The target was the epsilon chain of a bacterial ATP synthase, a small subunit of the enzyme's central stalk. Its binding site lay mainly on beta strands and adjoining loops, where leucines and a tyrosine formed a hydrophobic surface bordered by acidic and amide side chains.

Target sequence: MKLSLHILTPDKEVLKEEVDEVLVPTVNGELGILPNHVSLLTQIQPGELITINSGKRNSYAITGGYLEVNNNQVNVLGDYAIRSEDIEISKAEEAKKKAEAMMKDKESVENFAEIEAQLRRSLLELKVAQRRRRPQ

The starting binder was an antibody Fv: VH: QITLKESGPTLVKPTQTLTLTCTFSGFSLSTFVLGVSWIRQPPGKALEWLASITHTDFKLNNPSLKSRLTVTKDTSKNQVVLTMTNMDPVDTATYYCARLRFSFDGFPALDIWGQGTLVTVSS VL: DIQMTQSPSSLSTSVGDRVTITCRASQDVYNILAWYQQKPGKAPKLLIYAADKLESGVASRFSGSGSGTDFTFTISSLQPEDVATYFCQQSLVGIFTFGQGTKLEIK

Predicted starting complex, target first:
């Protein structure tokens, strides 16, 4: 028996497929979802969403959103989500460096929240891409 | 144009069961990220959430009213039905249905409301 | 059970004044808080969601701020059409709780 997983962002449908297990970073900690999981609704924390299907792991960097689990359906509404294999590490490193420089500059104080969010996105992307490259 | 409208009896006797229907247009509950909620407001008092149902048939009831409430949907008719058992005069209120919208930053909101229907519970 | 407490319960002020209404949650609701306006005899209207995001079509004089347990709703310059009751609402985990409301009147 499998879960029906659907990951949406404002821009696109990131994923729609059947999987054996989903690991989701939630406000109540990392939640492992298997078939016949109890129904729940919760907020997603920034982190790595992991799918497991026939032993194969795939990972996604997700910056936040909403999780609904019901009747083996797992619906993820993410404000930003990207597959780990689609992360361009050089772009994420450049974005991190730029955001760090802007946070040190007094002139960027007015946009602090936007810059901080950009830095957190880049750090998450690098973390997820780094795990893809390292054996666990 | 998105609309919701409440229909059902306006007078109910104590101990009877109230059944209200929310009929909506301009959106569908076959659409991911949408749902319908029921909210009531006694005259001159605060809003009280009753129940919600989503496109996946996920259902939540107000814990303080838990066994009294049943919410169902008929997606083909664009209808959501609320059933509330054992009505009492304290349940006299305006009953609203509203569209439940999930935002992509993780916040559910009641973005479009029906006009409401007053239900009076008296002998 | 998450309780929402609004202050003040009523407020009378003049056209053009800055209006501030506060809402306190009994536990951390993060930014999962909305503000609604309700005019007499009408259904509520969503103004602010996610604590500080303005709903489409809502006038820019309305704003919200805060996170965690303490939230603020502001009308930068009160207009005559803003006479209404205002409610905060949390929706953490899909269970909704409304504040008791703040009735706003013009002197």
């Amino acid at each position: 028996m499998k879960l029906s997983l659907h990951i949406l962002t404002p821009d696109k449908e990131v994923l729609k497929e059947e999987v054996d297990e989903v690991l989701v970073p939630t406000v109540n900690g990392e939640l492992g979802i298997l078939p016949n999981h109890v129904s729940l609704l919760t907020q997603i924390q920034p982190g790595e969403l992991i799918t497991i299907n026939s032993g194969k792991r795939n990972s996604y960097a997700i910056t936040g959103g909403y999780l609904e689990v019901n009747n083996n359906q797992v619906n993820v509404l993410g404000d930003y989500a990207i597959r780990s294999e689609d992360i361009e590490i050089s772009k994420a490193e450049e974005a991190k460096k730029k955001a760090e420089a802007m946070m040190k500059d007094k002139e960027s104080v007015e946009n602090f929240a936007e810059i901080e969010a950009q830095l957190r996105r880049s750090l998450l992307e690098l973390k997820v891409a780094q795990r893809r490259r390292r054996p666990q | 144009q998105i609309t919701l409208k409440e229909s059902g009896p306006t007078l109910v006797k104590p101990t009877q069961t109230l059944t209200l229907t929310c009929t909506f247009s301009g959106f569908s509950l076959s659409t991911f990220v949408l749902g319908v909620s029921w909210i009531r407001q006694p005259p001159g008092k605060a809003l009280e959430w009753l129940a919600s149902i989503t496109h996946t048939d996920f259902k939540l009831n107000n814990p303080s009213l838990k066994s009294r409430l049943t919410v169902t949907k008929d997606t083909s008719k664009n209808q959501v039905v609320l059933t509330m058992t054992n009505m009492d005069p304290v349940d006299t209120a305006t009953y609203y249905c509203a569209r439940l919208r999930f935002s992509f930053d993780g916040f559910p909101a009641l973005d479009i409301w029906g006009q409401g229907t007053l239900v009076t519970v008296s002998s | 059970d998450i309780q929402m407490t609004q202050s003040p319960s009523s407020l009378s002020t003049s056209v053009g004044d800055r209006v501030t209404i506060t809402c306190r949650a009994s536990q951390d609701v993060y930014n999962i808080l909305a503000w609604y306006q309700q005019k007499p005899g009408k259904a509520p209207k969503l103004l602010i969601y996610a604590a500080d995001k303005l709903e489409s079509g809502v006038a820019s004089r309305f704003s919200g701020s805060g996170s965690g347990t303490d939230f603020t709703f502001t009308i930068s310059s009160l207009q005559p059409e803003d006479v209404a009751t205002y409610f905060c609402q949390q929706s953490l985990v899909g269970i909704f709780t409304f504040g008791q409301g703040t009735k706003l009147e013009i002197k």

All structures described here were computed models, and the binding outcomes were predictions drawn from them, not measurements. Binder residues are marked VH or VL and numbered sequentially along each chain, not by an antibody scheme; unmarked residues belong to the target.

In the starting design, VH Phe32, VH Val33 and VH Phe104 gathered around Leu77, while VH Phe58 and VH Phe102 lay against Leu41, the latter also reaching Tyr66. VH Thr54 and VH Thr56 hydrogen-bonded to Glu68. VL Tyr30 rested on Val27, and VL Ile32 on Gln43.

The first mutant carried VL V93G in CDR-L3, where the valine had only grazed Leu41 and Tyr66. Following this change, predicted binding was enhanced, and the mutant became the current lead. The glycine had equally marginal contact with the same two residues, so the contacts did not explain the gain. Removing a beta-branched side chain may have let the loop settle more comfortably.

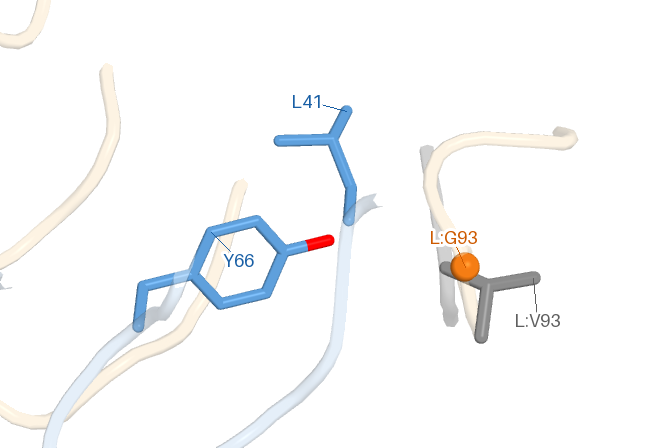
VL V93G near Leu41 and Tyr66, with the old side chain gray, the new one orange and target residues blue. In every panel, a dashed line is a polar contact in that particular model; some don't hold up in repeat predictions, and the text doesn't count them.

VH F107V shortened a CDR-H3 side chain that had rested against Gln43. With it in place, the binder was predicted to bind about as well as the current lead, which was retained. The valine made no lasting contact with the target, suggesting that the ring's contact with Gln43 had contributed little.

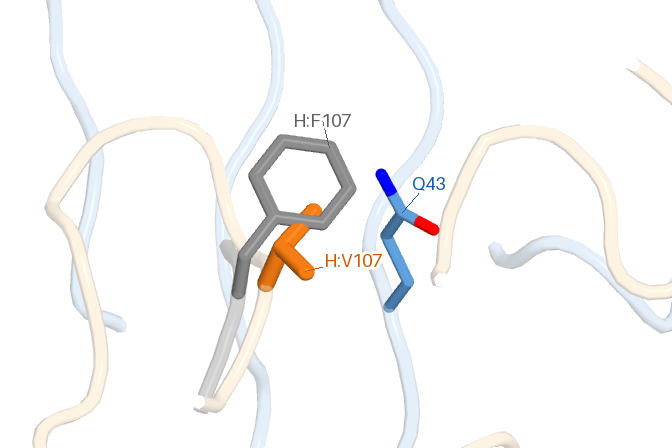
VH F107V beside the target's Gln43.

VH T56K replaced a CDR-H2 threonine that had lain against Glu68, hydrogen-bonded to it and made a backbone hydrogen bond to Asn70. This mutant was flagged as probably far looser than the current lead in the prediction, and was dropped. It could not be placed reliably on the target, so its contacts were unknown. Lysine might seem a natural partner for glutamate, but this spot probably suited a short hydroxyl-bearing residue better than a long, flexible cation.

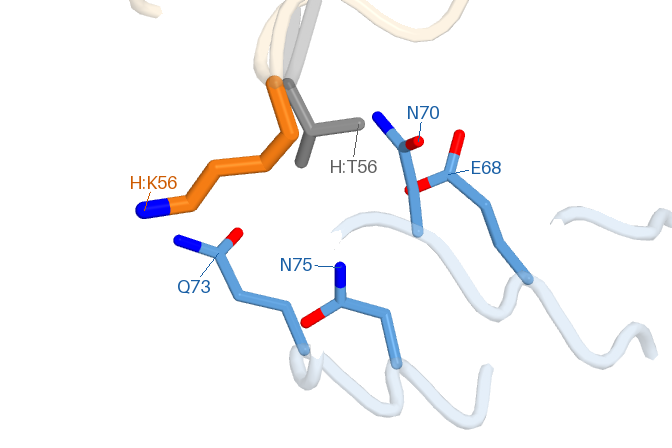
VH T56K laid onto the earlier design's pose, with Glu68, Asn70, Gln73 and Asn75.

VH F32I exchanged an aromatic for an aliphatic residue in CDR-H1, where the ring had covered Leu8, Asn75 and Leu77. Following the change, computed binding was essentially unaltered, and the phenylalanine stayed. Isoleucine still reached Leu8 and Asn75, though not Leu77. A smaller hydrophobic group apparently covered enough of this patch.

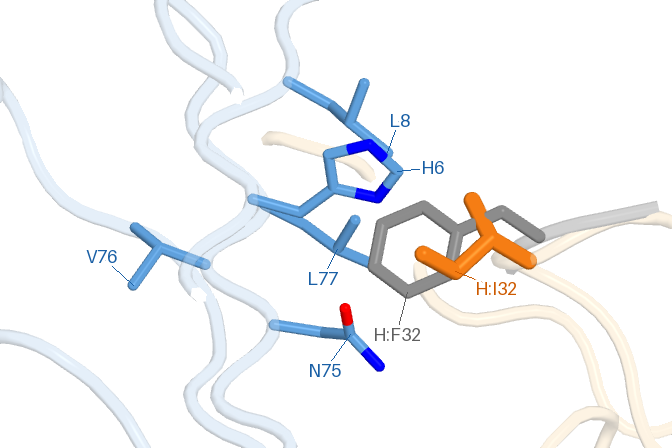
VH F32I with Leu8, Asn75, Leu77 and their neighbors.

VH F58P altered a CDR-H2 residue whose ring had spanned Ser39, Leu40, Leu41, Glu68 and Asn70. With proline there, the binder was predicted to bind far worse, and the current lead stood. Modeling gave no trustworthy arrangement of the complex. Proline both removes the broad aromatic surface and constrains the backbone, and either effect could have been responsible.

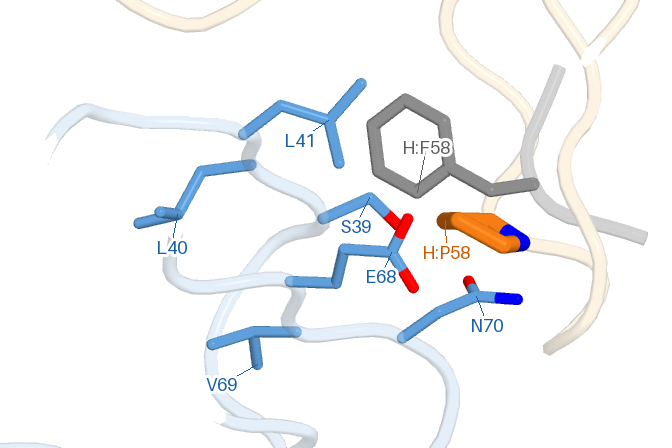
VH F58P with target residues Ser39 to Leu41 and Glu68 to Asn70.

VH G106H added a side chain in CDR-H3, where glycine had lightly brushed Gln43, Gly65 and Tyr66. Its predicted binding was probably indistinguishable from that of the current lead, and it was not kept. The histidine made a backbone hydrogen bond to Tyr66, and the binder shifted. VH Phe32 left Asn75 and gained Thr9 and Pro10, VH Val33 left Leu77, and VH Thr56 traded its packing against Glu68 for a hydrogen bond to Asn75. These gains and losses seemed to cancel.

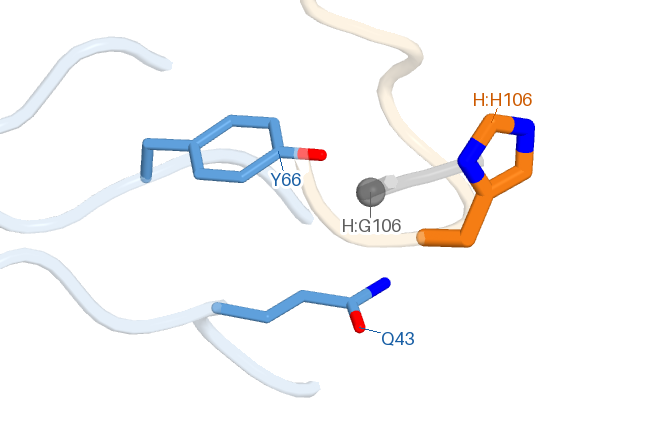
VH G106H near Gln43 and Tyr66, with the old binder laid onto the new pose.

VH G106Y put a larger ring in place of the same glycine, at the fringe of Gln43, Gly65 and Tyr66. Following this change, modeled binding was about the same, and glycine remained. The tyrosine only skimmed Gln43. The binder moved again, with the same exchanges at VH Phe32 and VH Val33, while VH Phe104 gained Gly65 and VH Thr56 lost its backbone bond to Asn70. This lead evidently could absorb a ring here by repositioning, without profiting from it.

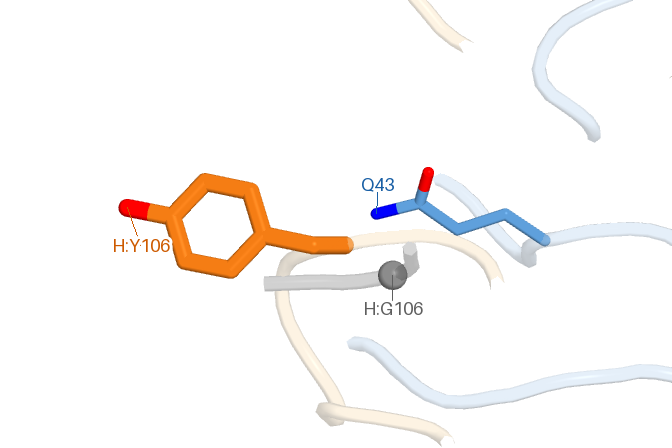
VH G106Y near Gln43, with the old binder superimposed on the new pose.

VH F104R introduced a positive charge in CDR-H3. The phenylalanine had contacted Leu8, Thr9, Pro10, Leu77 and Gly78, and its backbone had hydrogen-bonded to that of Asp79. With arginine in place, the binder was predicted to bind better, and this mutant became the current lead. The arginine formed a salt bridge with Asp79 in a shifted pose. VH Phe32 gained Thr9 and Pro10 while leaving Asn75, VH Val33 moved from Leu77 to Tyr66, and VH Thr56 no longer packed against Glu68. Pairing with the acid likely outweighed the lost ring, especially as VH Phe32 took over part of the vacated surface.

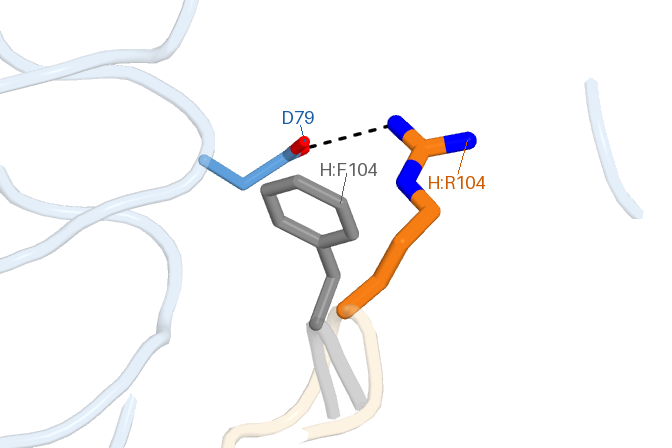
VH F104R and Asp79, with the old binder laid onto the new pose.

VL G94N changed a CDR-L3 glycine that had shared a backbone-to-backbone hydrogen bond with Leu41. The prediction flagged it as probably looser than the current lead, and it was set aside. Asparagine still hydrogen-bonded to the Leu41 backbone, but the pairing of the two main chains was gone, and VH Phe58 gained Ser39 while losing Val69. Glycine may have allowed a close approach that the added side chain disturbed.

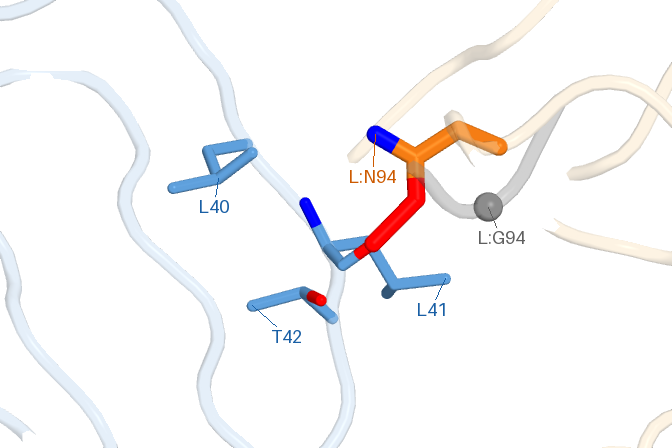
VL G94N beside Leu40, Leu41 and Thr42.

VH V33R lengthened and charged a CDR-H1 residue that by then sat against Tyr66. Following the change, predicted binding was greatly enhanced, and the mutant became the current lead. Arginine kept the Tyr66 contact and added its own salt bridge to Asp79. It plausibly suited this boundary between aromatic and acidic residues because it offered both a hydrocarbon stem and a charged tip.

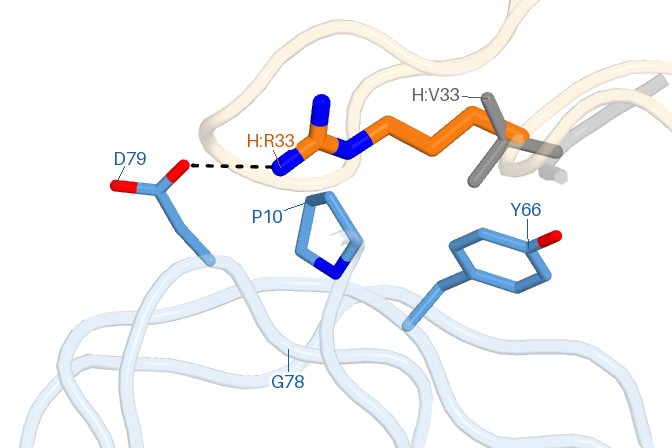
VH V33R with Pro10, Tyr66, Gly78 and Asp79.

VL L92Q placed a polar residue in CDR-L3, where leucine had made only glancing contact with Val27. With glutamine there, the binder was expected to bind about the same, and the leucine was retained. Glutamine found no consistent partner on the target, so this side chain appeared peripheral to the interface.

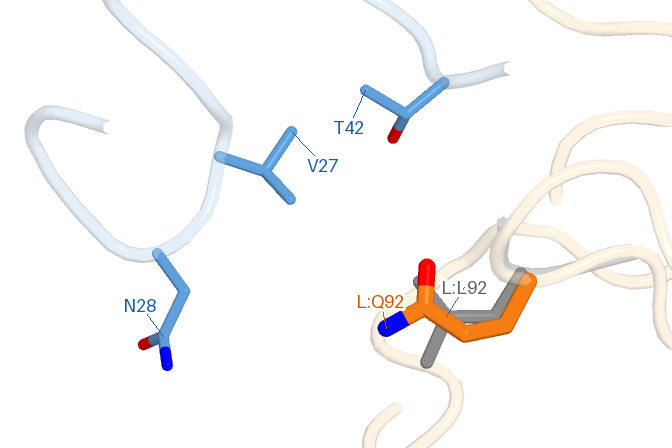
VL L92Q near Val27, Asn28 and Thr42.

VH G106S put a small polar side chain on the CDR-H3 glycine that still just reached Gln43, Gly65 and Tyr66. It was flagged as probably far looser than the current lead in the model, and was not carried forward. Serine scarcely met Gln43, and VH Arg104 lost a salt bridge that it made in the current lead with Glu114, on a target helix. Size alone was an unlikely cause, since larger residues had been tolerated before the arginines were introduced. The loop may now have needed glycine to position VH Arg104.

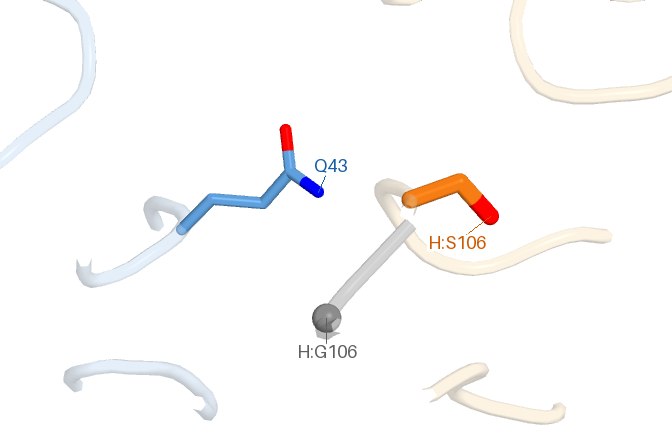
VH G106S near Gln43, with the old binder overlaid on the new pose.

VL Y30A removed a CDR-L1 ring that had lain against Val27 and Asn28 and hydrogen-bonded to the latter. Following this change, computed binding was effectively unaltered, and the current lead kept its tyrosine. Alanine still touched Val27, and VH Thr56 regained its packing against Glu68. The Asn28 contacts were presumably either worth little or offset by that gain.

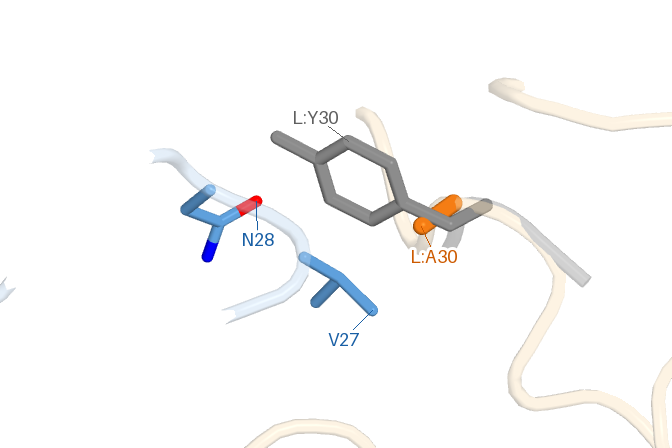
VL Y30A with Val27 and Asn28.

VH G106V placed a beta-branched residue where glycine had bordered Gln43, Gly65 and Tyr66. With valine in place, the binder was predicted to bind far worse, and the change was dropped. Valine made a backbone hydrogen bond to Tyr66, and VH His55 gained Leu77, but VL Tyr30 left Val27. VH Arg104 again lost Glu114, although it also escaped the like charge of Arg121. The loss shared with the serine mutant supported the idea that glycine helped this arginine reach the helix.

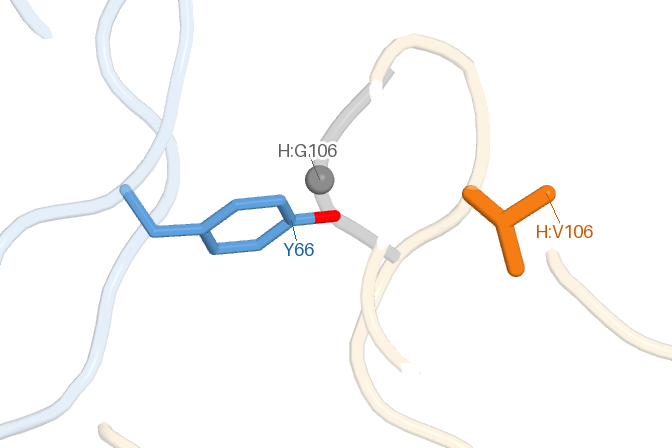
VH G106V near Tyr66, with the old binder laid onto the new pose.

VH R33A/F107V trimmed two side chains together. The CDR-H1 arginine had contacted Tyr66 and paired with Asp79, while the CDR-H3 phenylalanine had leaned on Gln43. The prediction flagged this mutant as probably tighter than the current lead, and both changes were kept. Alanine retained Tyr66 without the salt bridge, and valine hardly reached Gln43. VH His55 gained Leu77, VH Leu60 gained Leu41, and VH Arg104 was no longer close to Arg121, while VL Gly94 lost its backbone bond with Leu41. Reduced bulk may have let CDR-H2 settle closer. Neither change could take the credit alone, since VH F107V had been tested singly only in an earlier lead, but the salt bridge from VH Arg33 was dispensable in this combination.

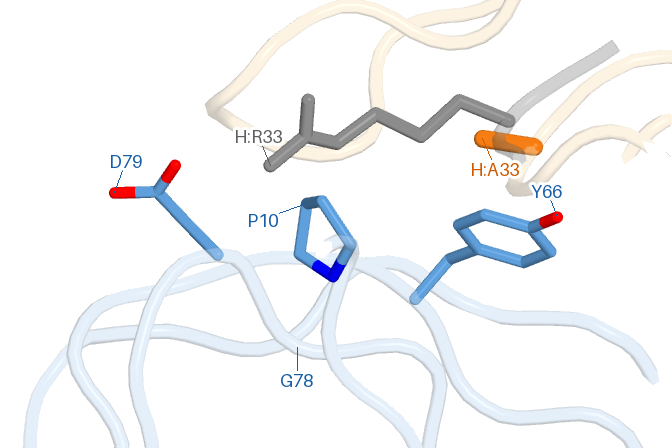
VH R33A with Pro10, Tyr66, Gly78 and Asp79.

That double mutant was the best design overall and was predicted to bind far better than the start, from which it differed by VH V33A/F104R/F107V and VL V93G.

Final sequence: VH: QITLKESGPTLVKPTQTLTLTCTFSGFSLSTFALGVSWIRQPPGKALEWLASITHTDFKLNNPSLKSRLTVTKDTSKNQVVLTMTNMDPVDTATYYCARLRFSRDGVPALDIWGQGTLVTVSS VL: DIQMTQSPSSLSTSVGDRVTITCRASQDVYNILAWYQQKPGKAPKLLIYAADKLESGVASRFSGSGSGTDFTFTISSLQPEDVATYFCQQSLGGIFTFGQGTKLEIK

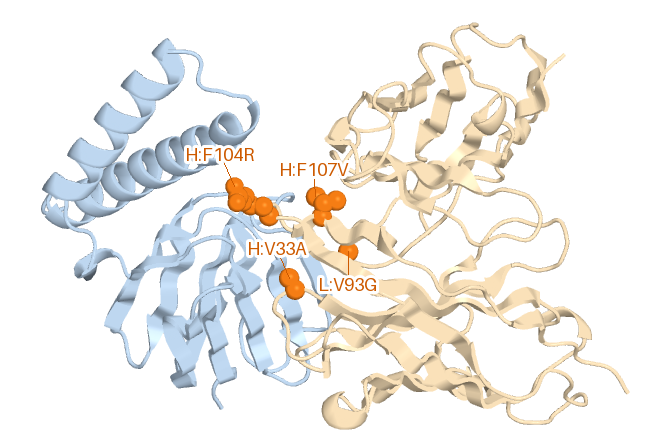
The whole final complex, with the target pale blue, the binder pale orange and side chains that differ from the start as orange spheres.

Taken together, the predictions favored hydrophobic cover over the target's strands, with polar partners for the surrounding acids. In the confidently modeled final interface, VH Phe58 lay across Leu40, Leu41 and Glu68 to Asn70, and VH Phe102 bridged Leu41 and Tyr66. VH Phe32 covered Leu8 to Pro10 and Leu77, though isoleucine had served as well in an earlier lead. The short hydroxyl side chains of VH Thr54 and VH Thr56 engaged Glu68, while VH Arg104 paired with both Asp79 and Glu114.

Around that core, the models preferred glycine to valine at VL 93. At VH 33, against Tyr66, they favored arginine over valine, and alanine further still when accompanied by VH Val107. They were largely indifferent to the changes tried at VL 30 and VL 92. The substitutions they argued against were lysine at VH 56, proline at VH 58, asparagine at VL 94 and, in the lead bearing both new arginines, serine or valine in place of VH Gly106.